Side-chain replacements in a nanobody against ThiS

Target, the bacterial sulfur carrier protein ThiS: MSAFFERMRVRYGQQEYEFSERMRVRALLEKLNVLPETVVVVRNEEIVTEDDWLDVEDEVELIRVVSGGFVGV

Starting nanobody, numbered sequentially along its chain: QVQLVESGGGLVQAGGTLKLSCAASGSIEGFIVVAWYRQAPGKQRELVASIIVAYRTYYADSVKGRFTISKDNAENTLYLRMNSLKPEDTAVYYCKAQWIYDGRIYEYWGQGTQVTVSS

Predicted complex (target, then binder):
Amino acid sequence: MSAFFERMRVRYGQQEYEFSERMRVRALLEKLNVLPETVVVVRNEEIVTEDDWLDVEDEVELIRVVSGGFVGV
Amino acid sequence: QVQLVESGGGLVQAGGTLKLSCAASGSIEGFIVVAWYRQAPGKQRELVASIIVAYRTYYADSVKGRFTISKDNAENTLYLRMNSLKPEDTAVYYCKAQWIYDGRIYEYWGQGTQVTVSS
Repeated sequence: MSAFFERMRVRYGQQEYEFSERMRVRALLEKLNVLPETVVVVRNEEIVTEDDWLDVEDEVELIRVVSGGFVGV
Repeated sequence: QVQLVESGGGLVQAGGTLKLSCAASGSIEGFIVVAWYRQAPGKQRELVASIIVAYRTYYADSVKGRFTISKDNAENTLYLRMNSLKPEDTAVYYCKAQWIYDGRIYEYWGQGTQVTVSS
């Protein structure tokens, strides 16, 4: 199986997830039950939006956004 | 609009040190991701180091332990300190910054500064 080494890794705070299929950012957020307005999504060290694709082997982080800025600022 | 301007490149012997600066024409406090990229002749542009503000710093494996990225909000400047330089580090270095406003991503690039490392 050529795809068993191709996994998207997703971090959200202390939680980590892996997916074996490409999907749009909006689909990822739906799977994790995360409201889009509550996070900034970073794919491979670049900010992406709900309409962007996440591919296998991407490194993805969801960073919580609170009133007045990012968590930890 | 924010303009980014790199400086501090030049010719240096292997084992040497350079400090690159990326000056912004406006405030950088709102930027979420700031980064340095490099492009050697005939190669694709590659990520060298990045800061996700107030969250974490990333370094490419090829530069870990040798390079240090930093940001100074008061001076509106991003830095890359490069120690123990190797000929393989020869490239044009670009700074990049991103922020988000009203659901849109704003991305700014500098024009680049040449770093040449002689053996």

All structures and binding effects described here were predicted by computation, and none was measured in an experiment.

1. The mutant I32N+A54S+I105M came out behind the starting nanobody in the prediction. In the binder, I32 of CDR1 had packed against target V40, I47 and F70, A54 of CDR2 against target V73, and I105 of CDR3 against target I47, V48 and T49. The mutant could not be placed reliably. Polar asparagine probably suited its hydrophobic surroundings poorly, although no replacement was tested alone.

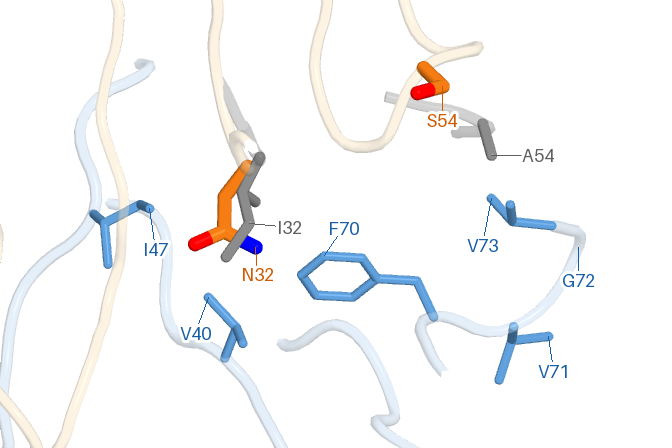
I32N and A54S overlaid on the earlier pose near target V40, I47, F70 and V73, with old side chains gray, new ones orange and target residues blue. Dashes in these pictures mark polar contacts in a single prediction; some don't hold up in repeat predictions, and the text doesn't count them.

2. S50K+W99Y+I105Y was predicted to be harmful. Binder S50 in CDR2 had hydrogen-bonded to target E45, while W99 in CDR3 only grazed target I47. No dependable pose emerged. Lysine complements glutamate in charge, but may have been too long for a site that a small hydroxyl already reached.

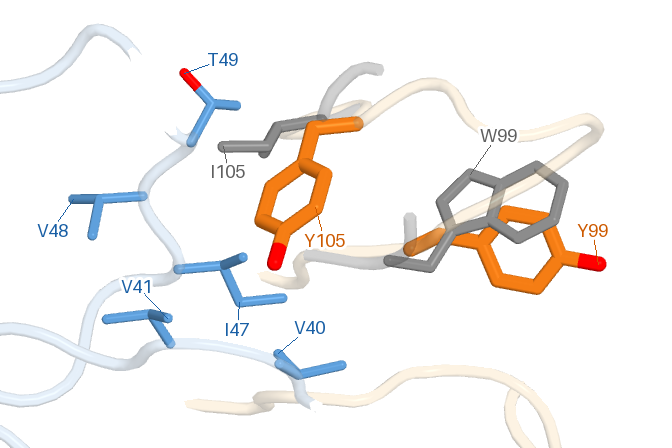
I105Y and W99Y superimposed on the earlier pose, with target I47, V48 and T49.

3. With Y58W+I105Q, the modelled interaction got weaker. The binder's CDR2 residue Y58 had rested against target E45, and I105 against target I47 to T49. The new geometry was uncertain, so either the larger ring or the loss of an aliphatic side chain could have been responsible.

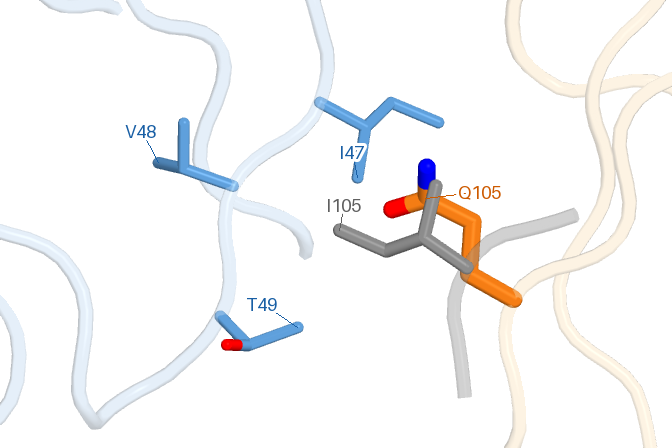
I105Q beside target I47, V48 and T49.

4. I52Q+Y58N+I105F fell behind in the prediction. Binder I52 in CDR2 had covered V42 and I63, both on target strands. No clear binding mode was found, and setting a polar amide against these hydrocarbon side chains was one plausible cost.

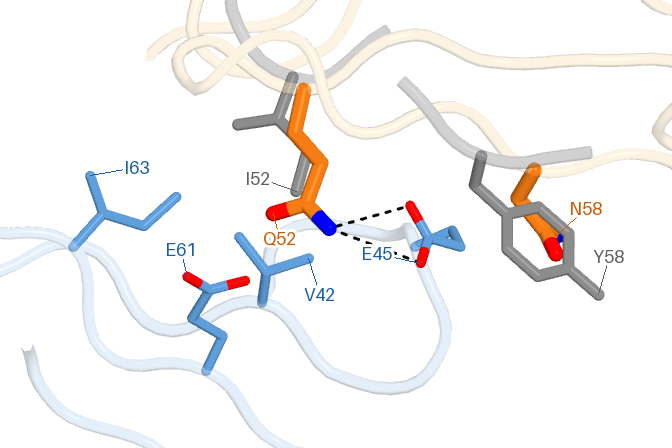
I52Q and Y58N with target V42, E45, E61 and I63.

5. Y55H+R56N, both in CDR2, was predicted to be harmless but no improvement, so the starting nanobody remained the running best. Binder Y55 had packed against target E61 and I63, whereas histidine kept no steady contact. Binder R56 had formed salt bridges with target E45 and E61 close to the like charge of target R11; asparagine hydrogen-bonded to E61 instead. Binder V33 also moved from target I47 to V42. Relief of charge repulsion may have offset the lost contacts.

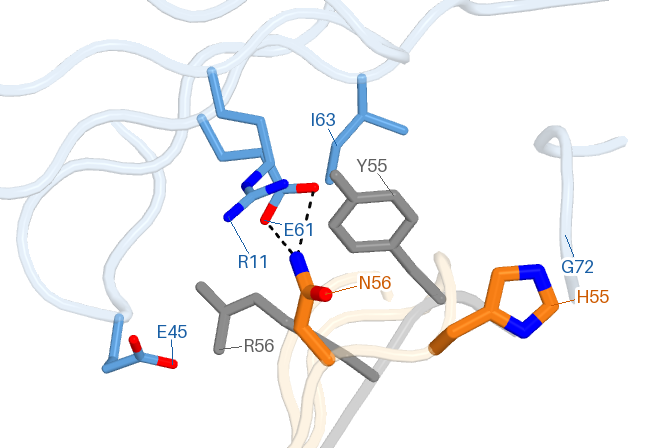
R56N and Y55H near target R11, E45, E61 and I63.

6. The modelled interaction weakened with I52W+R56N+G103N. Binder G103 in CDR3 had only brushed target T49, while I52 lay directly against target V42 and I63. Tryptophan may have crowded that surface, though without a trustworthy pose the cause stayed open.

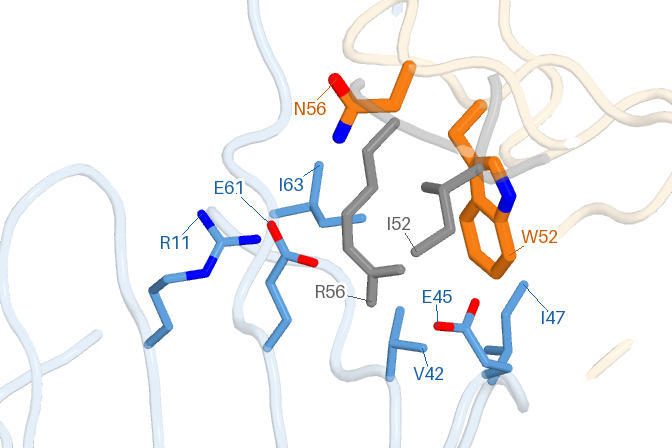
I52W and R56N among target R11, V42, E45, E61 and I63.

7. V33N+Y55F+I105Q was predicted to do harm. Binder V33 in CDR1 and I105 had both leaned on target I47, and the mutant found no settled position. Two new amides around that hydrophobic residue seemed a likelier cause than removal of the Y55 hydroxyl.

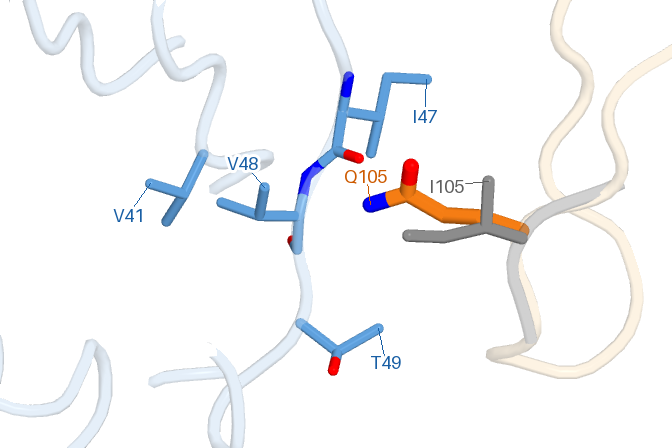
I105Q laid onto the earlier pose, with target I47, V48 and T49.

8. The prediction put I32L+Y58F+I105F behind the running best. Binder I32 and I105 had both contacted target I47, and their replacements stayed hydrophobic, yet the complex became poorly defined. Side-chain shape may therefore have mattered, as may the hydroxyl removed beside target E45.

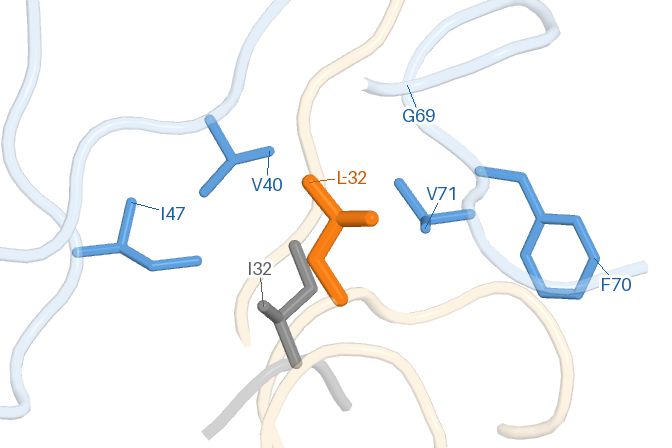
I32L with target V40, I47 and F70.

9. V33F+I52Y+Q98F gave a weaker modelled interaction. Binder Q98 in CDR3 had packed against target E46 and I47 and hydrogen-bonded to the I47 backbone, a bond that a phenylalanine side chain cannot make. The three new rings may also have overfilled the interface, but their placement was unresolved.

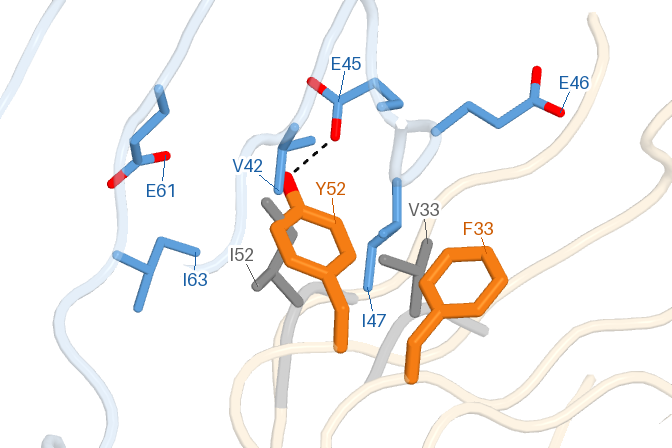
I52Y and V33F near target V42, E45, I47 and I63.

10. R56N+K96H came out behind in the prediction. Binder K96 in CDR3 had formed a salt bridge with target E46, which the shorter, mostly neutral histidine would struggle to keep. No reliable pose was obtained. Since R56N had been tolerated alongside Y55H, suspicion fell tentatively on K96H.

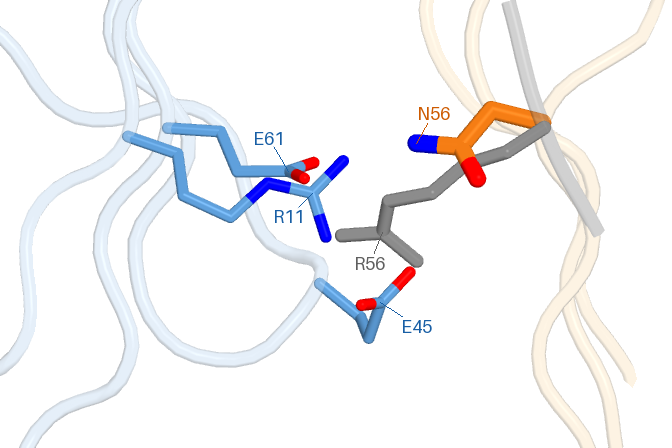
R56N overlaid on the earlier pose, with target R11, E45 and E61.

11. For V33E+I52Y+Q98R, the predicted effect was harmful. The original binder residues had together contacted target V42, E46, I47 and I63, and the mutant's contacts could not be assigned. Glutamate was plausibly a poor match for hydrophobic target I47 and its acidic neighbours E45 and E46.

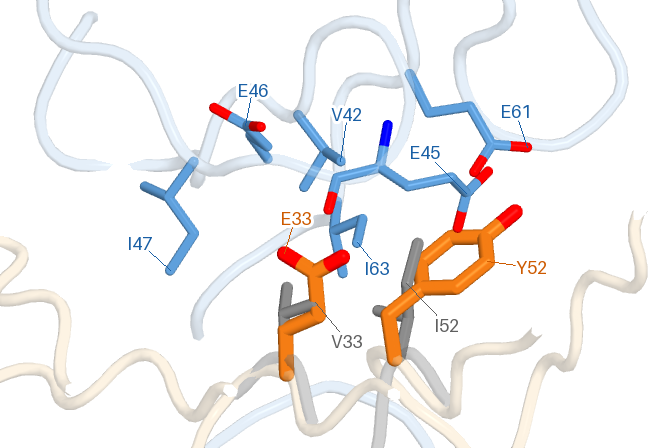
I52Y and V33E superimposed on the earlier pose, with target V42, E45, E46 and I47.

12. I32V+R56N weakened the modelled interaction and left the binding mode uncertain. Valine offered one carbon fewer to the target patch of V40, I47 and F70. Alternatively, losing the salt bridges of binder R56 may have been costly while Y55 remained, which would also fit mutants 6 and 10.

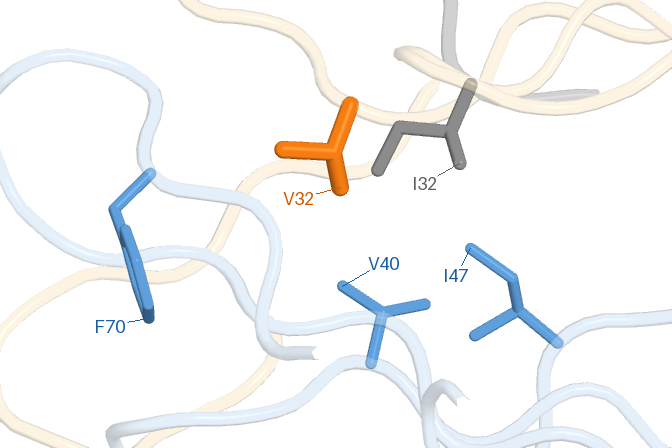
I32V beside target V40, I47 and F70.

13. Y55D+W99T came out far ahead in the prediction and became the running best. Binder D55 gave up the tyrosine's packing against target E61 and I63 without finding a steady partner, and T99, like the tryptophan, only skimmed target I47. Elsewhere, binder V33 left target I47 for V42 and E45, and binder S50 added packing against E45. The replaced residues' own contacts did not explain the gain. Removing two large rings may have let their neighbours seat better, but neither replacement could be credited alone.

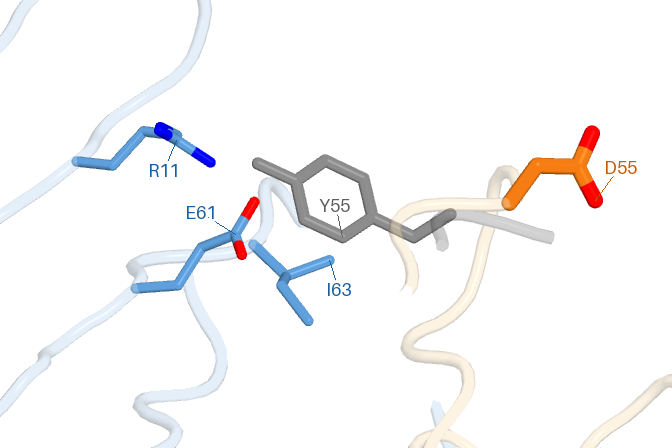
Y55D with target R11, E61 and I63.

14. Adding I32L+Y101V to the new running best made the modelled interaction much weaker. Binder I32 had contacted target I47 and F70; leucine kept I47 and reached V40 and V73, but lost F70. The pose shifted, binder V33 lost target V42 and E45, and the hydrogen bond from binder S50 to E45 broke. Position 101 in CDR3 had no lasting contact before or after, so leucine's different branching was the likelier cause.

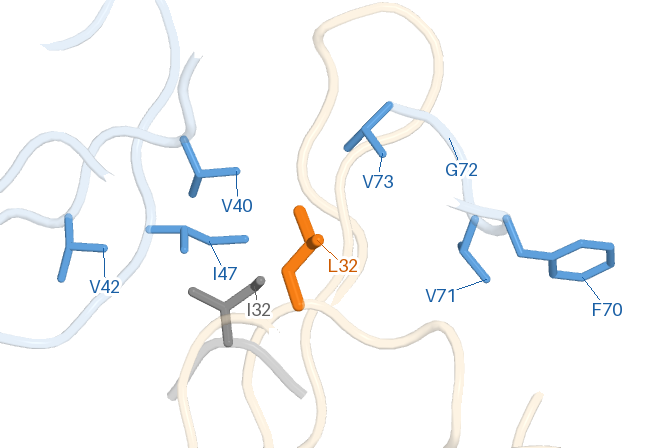
I32L among target V40, I47, F70 and V73.

15. Y58K+I100L was predicted to be harmful. Binder K58 lay against target E45, as the tyrosine had. In CDR3, however, I100 had packed against target V40 and I47, whereas leucine scarcely reached V40. That loss suggested another site sensitive to the shape of isoleucine.

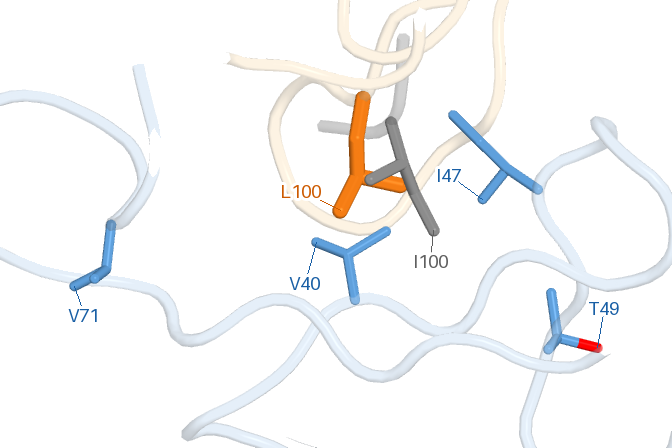
I100L near target V40, I47, T49 and V71.

16. Q98F+I100V fell far behind in the prediction, with no credible pose. Phenylalanine could not preserve the hydrogen bond from binder Q98 to the target I47 backbone, and valine shortened the side chain covering target V40 and I47. Both replacements may have loosened the hold on the same target loop.

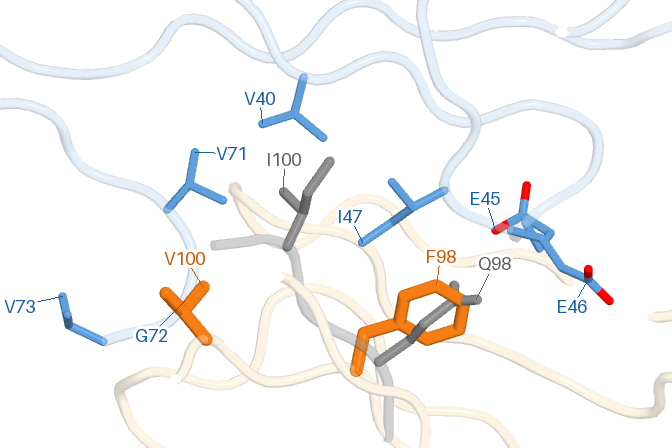
I100V and Q98F laid onto the earlier pose, with target V40, E46 and I47.

17. With V53I+A54I+Y58K, all in CDR2, the modelled interaction got stronger, and the three replacements joined the running best. Binder I53 kept the valine's contact with target I63 and added F70. Binder A54 by then had no steady partner, whereas I54 reached target E61, I63 and G72. Position 58 stayed against target E45, while binder Y37 lost a hydrogen bond to target E46. Fuller hydrophobic coverage around target I63 probably outweighed that loss, though the individual contributions were not separated.

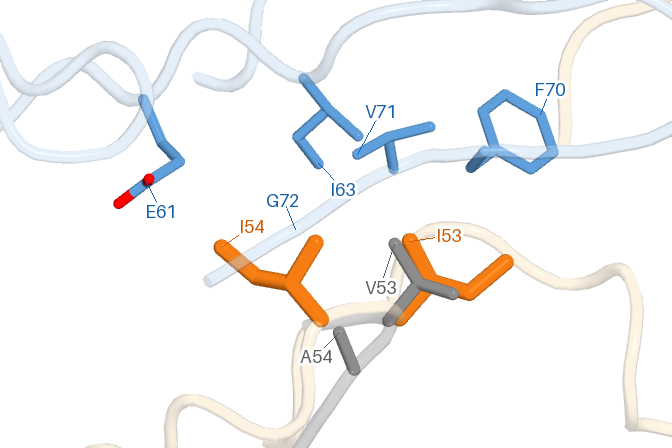
A54I and V53I with target E61, I63, F70 and G72.

18. K96N+Q98F+I100W was predicted to be very harmful. It replaced the binder side chains that supplied the salt bridge to target E46, the hydrogen bond to the target I47 backbone and packing against target V40 and I47. The mutant could not be positioned with confidence, plausibly because three kinds of CDR3 contact were disturbed at once.

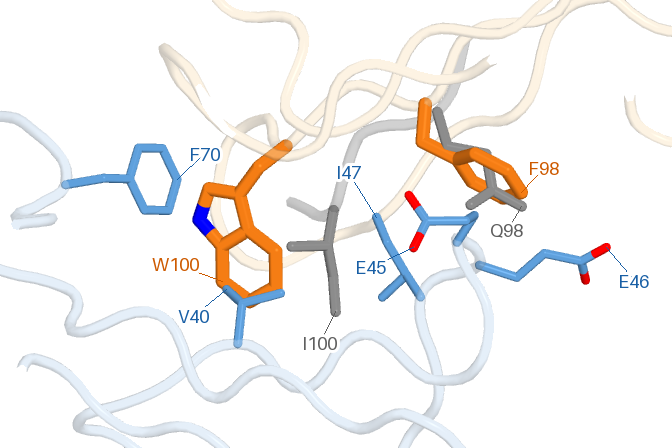
I100W and Q98F overlaid on the earlier pose, with target V40, E46 and I47.

19. I54V+I100K came out far behind in the prediction. Binder V54 held none of the isoleucine's contacts with target E61, I63 and G72, and K100 retained target V40 but not I47. Binder I32 also lost target F70, and binder I52 lost target I63. A shorter side chain at one site and a charge at the other apparently loosened packing across the interface.

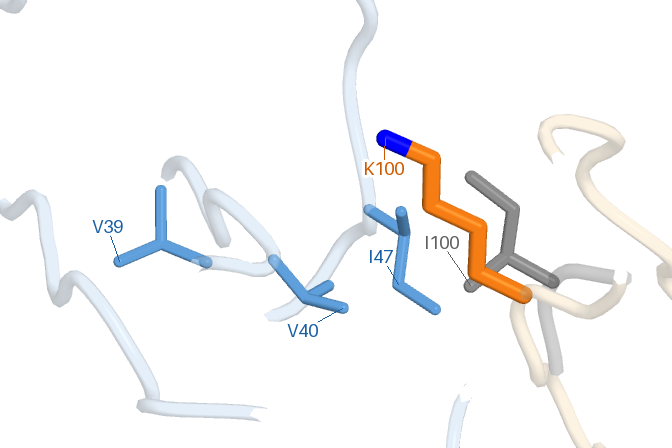
I100K beside target V39, V40 and I47.

The best design overall was mutant 17, which carried V53I+A54I+Y55D+Y58K+W99T. It came out far ahead of the starting nanobody in the prediction, with a confidently modelled interface.

Final nanobody: QVQLVESGGGLVQAGGTLKLSCAASGSIEGFIVVAWYRQAPGKQRELVASIIIIDRTKYADSVKGRFTISKDNAENTLYLRMNSLKPEDTAVYYCKAQTIYDGRIYEYWGQGTQVTVSS

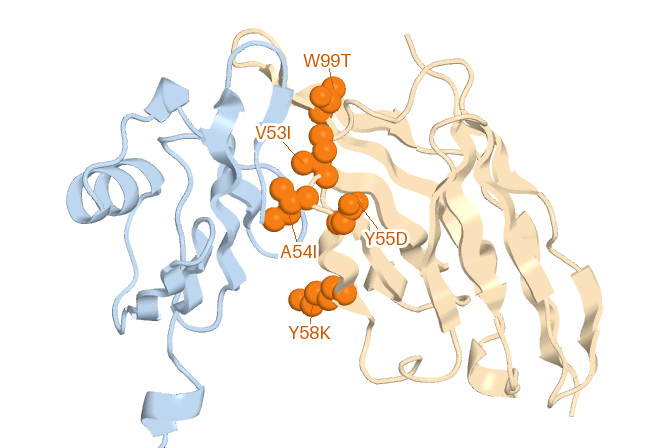
The whole final complex, with the target pale blue, the binder pale orange and side chains that differ from the start shown as orange spheres.

Against ThiS, the predictions favored branched aliphatic side chains over the hydrophobic surface formed by target V40, V42, I47, I63 and F70. Binder I32, I100 and I105 gathered around target I47, binder I52, I53 and I54 covered target I63, and binder V33 met target V42. The favored polar contacts joined binder S50 to target E45, K96 to target E46, Q98 to the target I47 backbone, and R56 to target E61, although R56 was dispensable in one pairing. Binder L47 in the framework and either tyrosine or lysine at 58 also packed against target E45. Aspartate at binder position 55 and threonine at 99, tested only together, were preferred to the original rings.

The predictions disfavored mutants that put polar, charged or aromatic residues at the aliphatic positions, or that replaced binder S50, K96 or Q98. Even those exchanging isoleucine for leucine or valine at 32 or 100 fell behind. Because every mutant combined replacements, these preferences were inferences, but they pointed toward matching side-chain shape as well as hydrophobicity.